Mutations in a minibinder against RsfS

The target was the ribosomal silencing factor RsfS from Deferribacterales.

Target sequence: MAEDTLLKDIVQFLDDKKAEHIEIYKIAEKSSLADYLVIATANSNTHANSLADFILHELKGKKIEPQGLDGYRVSKWICIDFGYILLNIMCEDERNYYNLESIWGGCTKIDASQFIEAPQKQN

Starting binder sequence: MEEEEEEKESLIKLLALFIKMVKEGKEDDEKLRKEFKKEVEKIQKELKLSKKRIILIIMNKAFELIFELEEKGDKKLVEIVIKVIEKIEELL

Predicted structure:
Amino acid sequence: MAEDTLLKDIVQFLDDKKAEHIEIYKIAEKSSLADYLVIATANSNTHANSLADFILHELKGKKIEPQGLDGYRVSKWICIDFGYILLNIMCEDERNYYNLESIWGGCTKIDASQFIEAPQKQN
Amino acid sequence: MEEEEEEKESLIKLLALFIKMVKEGKEDDEKLRKEFKKEVEKIQKELKLSKKRIILIIMNKAFELIFELEEKGDKKLVEIVIKVIEKIEELL
Repeated sequence: MAEDTLLKDIVQFLDDKKAEHIEIYKIAEKSSLADYLVIATANSNTHANSLADFILHELKGKKIEPQGLDGYRVSKWICIDFGYILLNIMCEDERNYYNLESIWGGCTKIDASQFIEAPQKQN
Repeated sequence: MEEEEEEKESLIKLLALFIKMVKEGKEDDEKLRKEFKKEVEKIQKELKLSKKRIILIIMNKAFELIFELEEKGDKKLVEIVIKVIEKIEELL
């Protein structure tokens, strides 16, 4: 319930700011790191940092702060730990190198589009 | 550039060392586990990485290796790497 709300917010914020290839894996069955692993692609270091800035700012306004943040302004992979959600904002080459979605693809994948209010999403 | 390369080298070396420990039947050796944990803490402090990110990278590399080993039919090494994954969160 509360987890669904935070997950929805993060996915919506990512989409609002044009993150690409947003994928959500339910990893609780294979790992104790989080319940959900969220992966999104940024088109540049600047875009990755802007996504992180936006999400952190919006969630702070809702009194939600991360438990951990690394890679911010120093890496092509920004990892933001919200406890039960582990958010990964990655530039395309870094995402391809680690290939996280292929390795974690055995977990249940949640369709990110269900959290995005887009009237053109039909069929 | 050199920080990302050192990060990757350090974490891959850590995975390889733990695989070797499991392969040799020493995964439960208390002295080696303490040394392993100290090395992880050193890497975490030097590279300013969260523990969860270190675990994610190591698990990602281990799963990637399992996928490759399964394609080759190397069931014994798959079992070893699975055990590494089961033990790594416990140690970190």

All structures and binding effects here were predicted by a model, and experiments might show something different.

1. The first candidate changed binder Asn60 to Gln in helix 3 and Glu89 to Asp in helix 4. Asn60 had rested against target Tyr98 and hydrogen-bonded to its backbone, while Glu89 had hydrogen-bonded to target Ser31 and Ser32. Predicted affinity was essentially unchanged, and the starting design remained the baseline. Gln60 still touched Tyr98 but lost the hydrogen bond, and Asp89 gave up only the bond to the Ser32 side chain. Neither bond seemed essential.

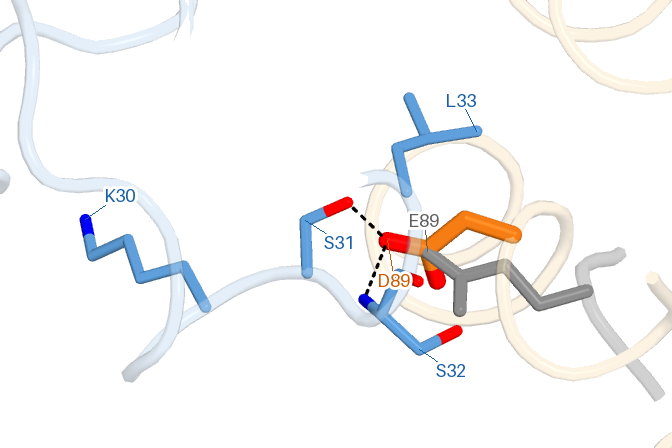
Glu89 to Asp, with the old side chain in gray, the new one in orange, and target Lys30, Ser31, Ser32 and Leu33 in blue. In every panel, a dashed line is a polar contact in that particular model; the text counts only contacts that most of the models share.

2. Ser50 to Thr altered a binder loop residue that had hydrogen-bonded to target Asp70 through both backbone and side chain. The mutation was predicted to improve binding and entered the baseline. Thr50 kept both bonds and also lay against target Gly68, Leu69 and Asp70. Its extra methyl group probably added packing while the hydroxyl went on serving the acid.

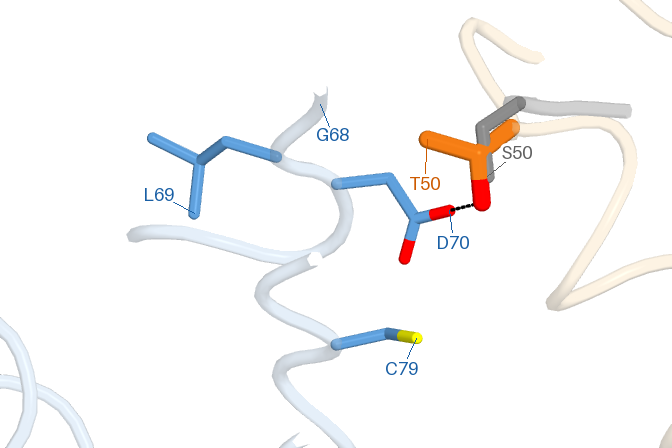
Ser50 to Thr beside target Gly68, Leu69, Asp70 and Cys79.

3. At the same binder position, Thr50 to Arg replaced the residue bonded to target Asp70 and touching Gly68 and Leu69. This candidate scored below the baseline, so Thr50 stayed. Arg50 reached Gly68 and Asp70 but made neither hydrogen bond, and helix 3 lost contacts with target Ile103 and Trp104. A short hydroxyl side chain apparently suited Asp70 better than a long, positively charged one.

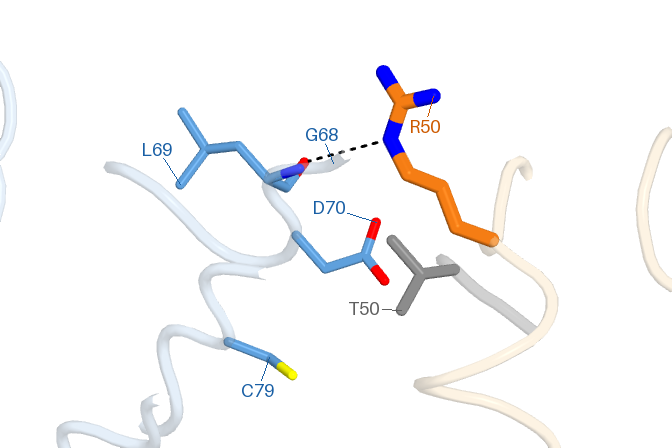
Thr50 to Arg beside target Gly68, Leu69, Asp70 and Cys79.

4. Lys52 to Arg and Phe63 to Tyr were made together in binder helix 3. Lys52 had formed a salt bridge with target Asp81, bonded to the backbones of Leu33 and Gly83, and touched Leu86; Phe63 had leaned on target Ile103. Predicted affinity decreased sharply, and both were discarded. The binder could no longer be placed reliably on the target, so there were no contacts to interpret and neither mutation could be singled out.

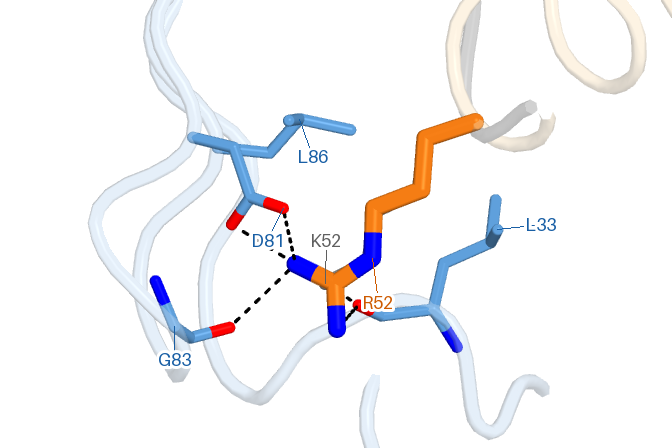
Lys52 to Arg with target Leu33, Asp81, Gly83 and Leu86.

5. Met59 to Lys and Asn60 to Ala changed neighbors in binder helix 3. Met59 had touched target Ile103 and Trp104, and Asn60 had bonded to the backbone of target Tyr98. The predicted effect was positive, and both were carried forward. Lys59 retained only the Ile103 contact, and Ala60 touched Tyr98 without a hydrogen bond. Elsewhere, binder Lys61 gained contact with target Tyr98 and binder Glu89 with target Leu33, while binder Leu56 lost target Trp104. The helix may have settled more favorably, though the contribution of each mutation was unresolved.

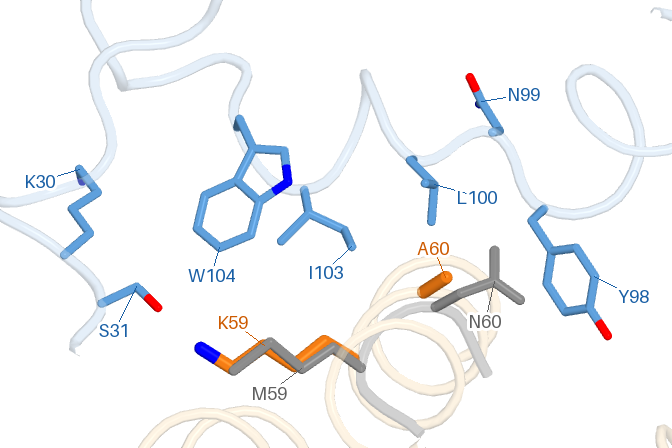
Met59 to Lys and Asn60 to Ala, with target residues including Tyr98, Leu100, Ile103 and Trp104.

6. Binder Glu89 to Asp was next tested alone, shortening the acid that had bonded to target Ser31 and Ser32 and touched Leu33. The candidate scored about level with the baseline and was not adopted. Asp89 held on to Ser31 and the Ser32 backbone but lost the Ser32 side-chain bond and Leu33. Other binder residues gained contacts with target Leu33, Leu69 and Trp104 and lost some with Tyr98. Either acid appeared to suit this target loop.

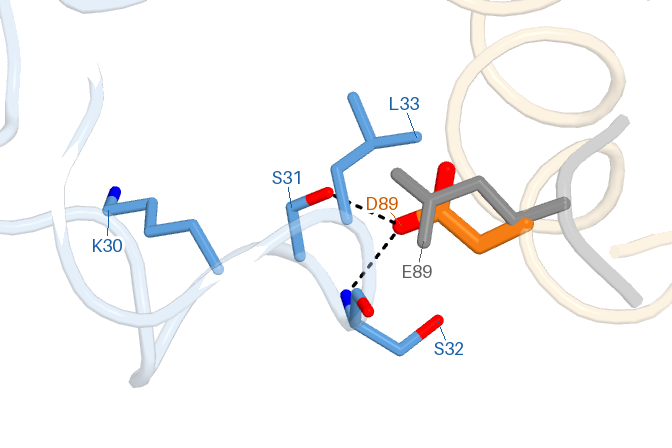
Glu89 to Asp next to target Lys30, Ser31, Ser32 and Leu33.

7. Ile57 to Leu moved the branch point of a side chain in binder helix 3 that had sat against target Trp77 and Tyr98. It was predicted to impair binding, and Ile57 was retained. Leu57 touched the same two rings, but binder Lys8 and Lys61 both lost contact with Tyr98. The shape of isoleucine may have supported the surrounding packing better.

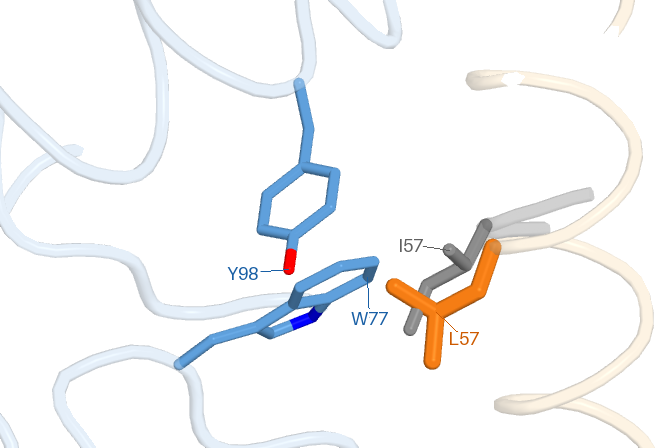
Ile57 to Leu with target Trp77 and Tyr98.

8. Leu49 to Ala trimmed a binder loop residue that had only grazed target Asp70. Predicted affinity decreased, leaving the baseline as it was. Ala49 was just as peripheral, but binder Arg53 lost its hydrogen bond to the backbone of target Trp77. The direct contacts did not explain the result; leucine may have helped position the loop and the start of helix 3.

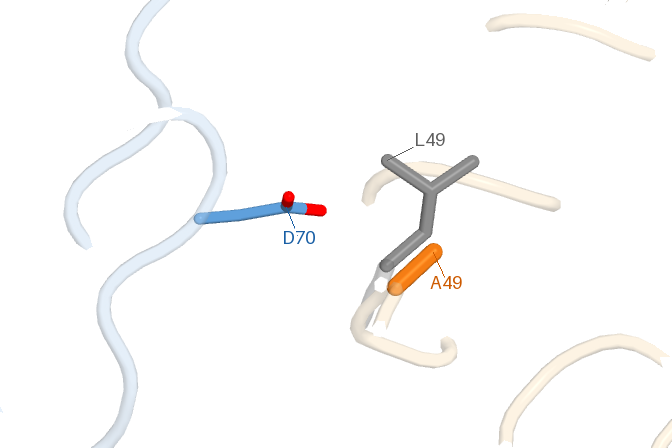
Leu49 to Ala near target Asp70.

9. This candidate combined Arg53 to Phe in binder helix 3 with Ile88 to Val in helix 4. Arg53 had formed a salt bridge with target Asp70, bonded to the Trp77 backbone and touched Cys79, whereas Ile88 had no lasting contact with the target. The pair scored below the baseline and was dropped. Phe53 kept the same neighbors without either polar interaction, and Val88 remained out of steady contact. Binder Lys52 and Leu56 also lost target Leu86 and Leu37, respectively. Losing the arginine's bonds was a plausible cause, although it was not isolated.

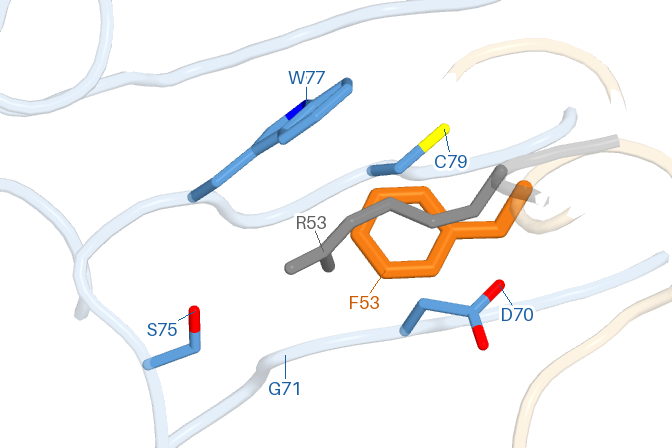
Arg53 to Phe among target Asp70, Gly71, Ser75, Trp77 and Cys79.

10. Lys52 to Val was paired with Leu56 to Met in binder helix 3. Lys52 had engaged target Asp81 and the Leu33 backbone, and Leu56 had nestled among target Leu33, Leu37, Trp77 and Leu86. The predicted effect was negative, so neither was kept. Val52 touched Leu33 and Leu86 but had no salt bridge or hydrogen bond, and Met56 reached only Trp77. Either loss could have mattered, and a new bond from binder Arg53 to target Ser75 evidently did not compensate.

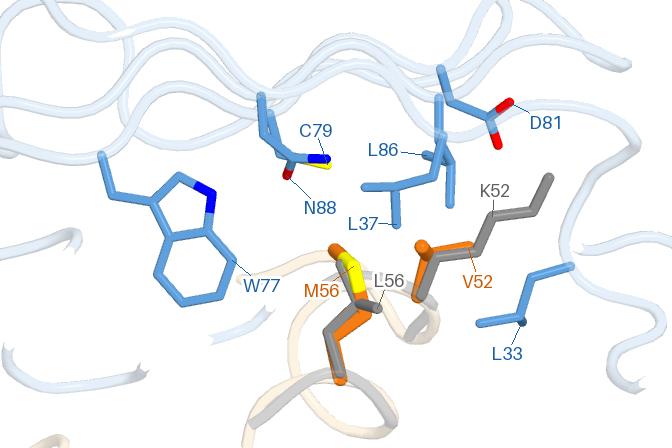
Lys52 to Val and Leu56 to Met, with target residues including Leu33, Leu37, Trp77, Asp81 and Leu86.

11. Binder Leu49 to Gln came with Arg53 to Phe. Leu49 had brushed target Asp70, while Arg53 had made polar interactions with both Asp70 and Trp77. Together they were predicted to impair binding, and the baseline stood. Gln49 remained marginal, Phe53 again offered packing alone, and binder Leu56 again lost target Leu37. The repetition pointed toward a need for Arg53, but position 49 had also been sensitive on its own.

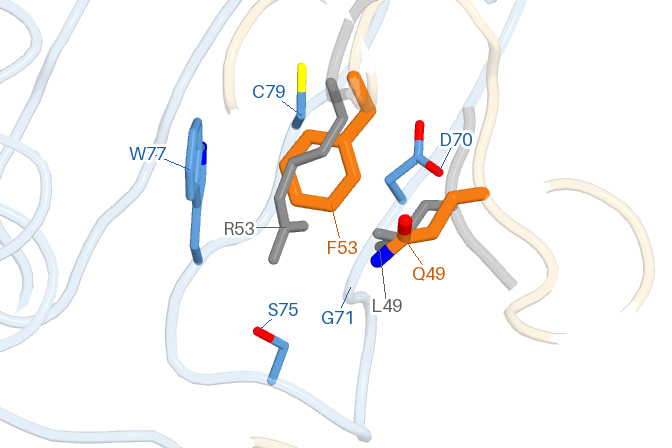
Leu49 to Gln and Arg53 to Phe with target Asp70, Gly71, Ser75, Trp77 and Cys79.

12. Glu89 to Lys reversed the charge of the binder residue that had bonded to target Ser31 and Ser32 and rested on Leu33. The candidate scored far below the baseline and was rejected. Lys89 lost all those contacts and only skimmed target Lys30. Lysine cannot accept hydrogen bonds as glutamate and aspartate do, and repulsion from Lys30 may have added to the cost.

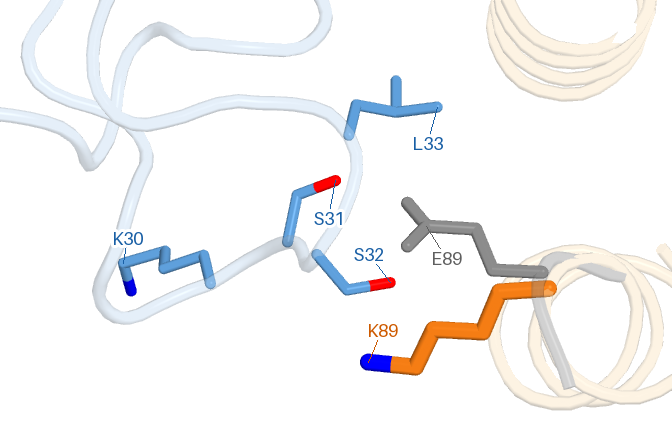
Glu89 to Lys next to target Lys30, Ser31, Ser32 and Leu33.

13. Binder Leu56 to Phe put an aromatic ring where leucine had met target Leu33, Leu37, Trp77 and Leu86. Predicted affinity decreased greatly, and Leu56 stayed. Phe56 kept all those neighbors and added target Trp104; binder Arg53 gained a bond to target Ser75, and binder Lys61 lost target Tyr98. These contacts did not account for so large a drop, but the rigid ring may have been too bulky for the site.

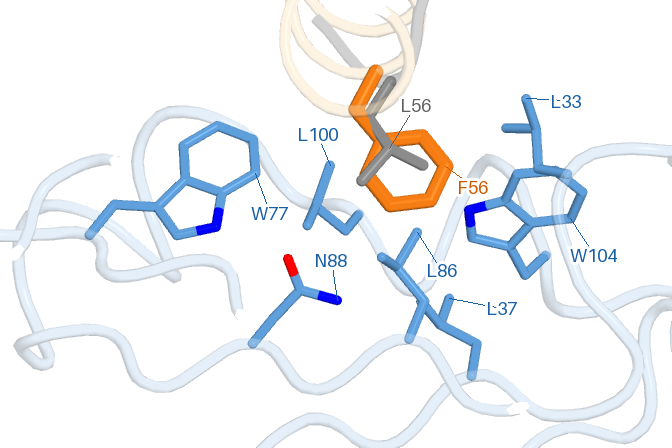
Leu56 to Phe among target residues including Leu33, Leu37, Trp77, Leu86 and Trp104.

14. Glu4 to Met removed a negative charge in binder helix 1 that had lain close to target Glu94. The predicted effect was neutral, and the baseline kept Glu4. Met4 found no persistent partner on the target, and binder Lys8 lost contact with target Tyr98. The nearness of the two acids probably cost little.

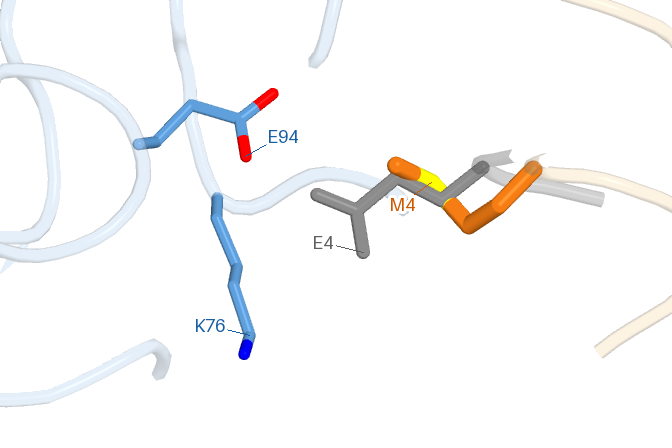
Glu4 to Met with target Lys76 and Glu94.

15. Phe63 to Met replaced a ring in binder helix 3 that, in this baseline, had touched only target Ser102. Predicted affinity increased, and the candidate became the baseline. Met63 lay against both Ser102 and Ile103, and binder Phe67 also came into contact with Ser102. The flexible side chain probably followed the surface of this target helix more closely.

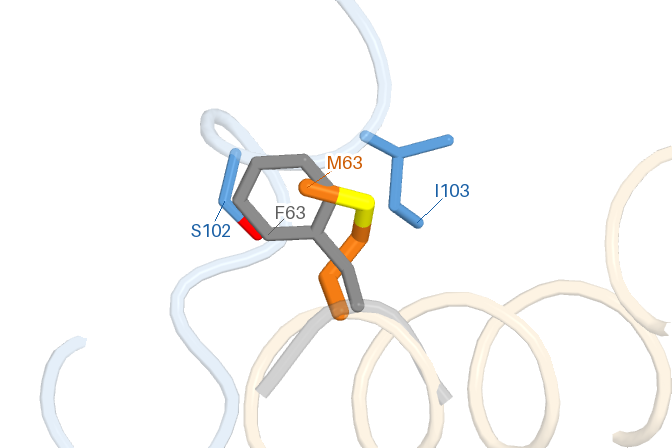
Phe63 to Met beside target Ser102 and Ile103.

16. Binder Leu56 to Tyr introduced a hydroxyl-bearing ring at the position surrounded by target Leu33, Leu37, Trp77 and Leu86. It was predicted to impair binding severely and was not retained. No dependable bound arrangement emerged. As with phenylalanine, excess bulk was a likely cause, perhaps compounded by a polar group in hydrophobic surroundings.

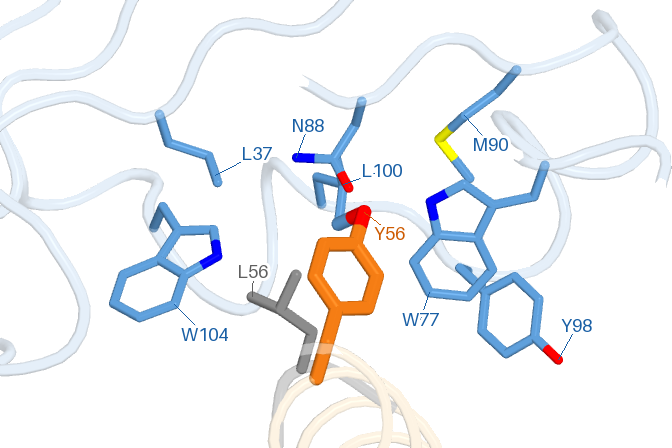
Leu56 to Tyr with target residues including Leu37, Trp77, Tyr98 and Trp104.

The best design overall was candidate 15, which carried Ser50 to Thr, Met59 to Lys, Asn60 to Ala and Phe63 to Met. It scored far above the starting design, and its interface was predicted with confidence.

Final binder sequence: MEEEEEEKESLIKLLALFIKMVKEGKEDDEKLRKEFKKEVEKIQKELKLTKKRIILIIKAKAMELIFELEEKGDKKLVEIVIKVIEKIEELL

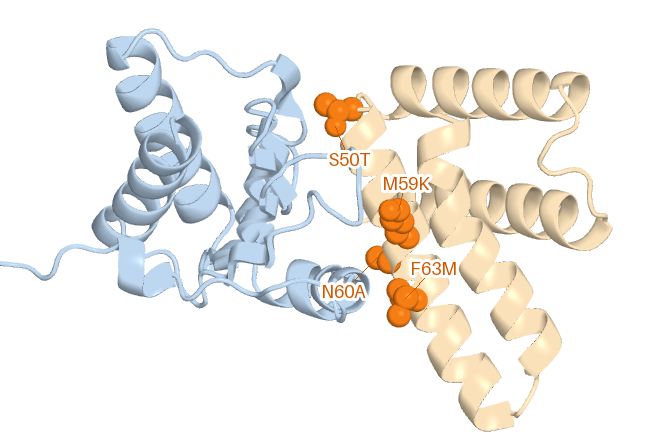
The final complex, with the target in pale blue, the binder in pale orange, and side chains that differ from the start as orange spheres.

Against RsfS, the predictions favored a hydrophobic face on binder helix 3 flanked by polar anchors. At its center, they preferred Leu56 among target Leu33, Leu37, Trp77 and Leu86, and Ile57 against target Trp77 and Tyr98. Farther along, they favored flexible Met63 at target Ser102 and Ile103, and Lys59 with Ala60, a pair tested only together.

The favored anchors were a small hydroxyl residue at binder position 50, preferably threonine, for target Asp70, and either acid at position 89 for target Ser31 and Ser32. The predictions also supported keeping binder Lys52 and Arg53 for their salt bridges to target Asp81 and Asp70, though neither was mutated alone. The clearest things to avoid were aromatic rings at binder position 56 and lysine at 89, followed by arginine at 50, leucine at 57 and alanine at 49.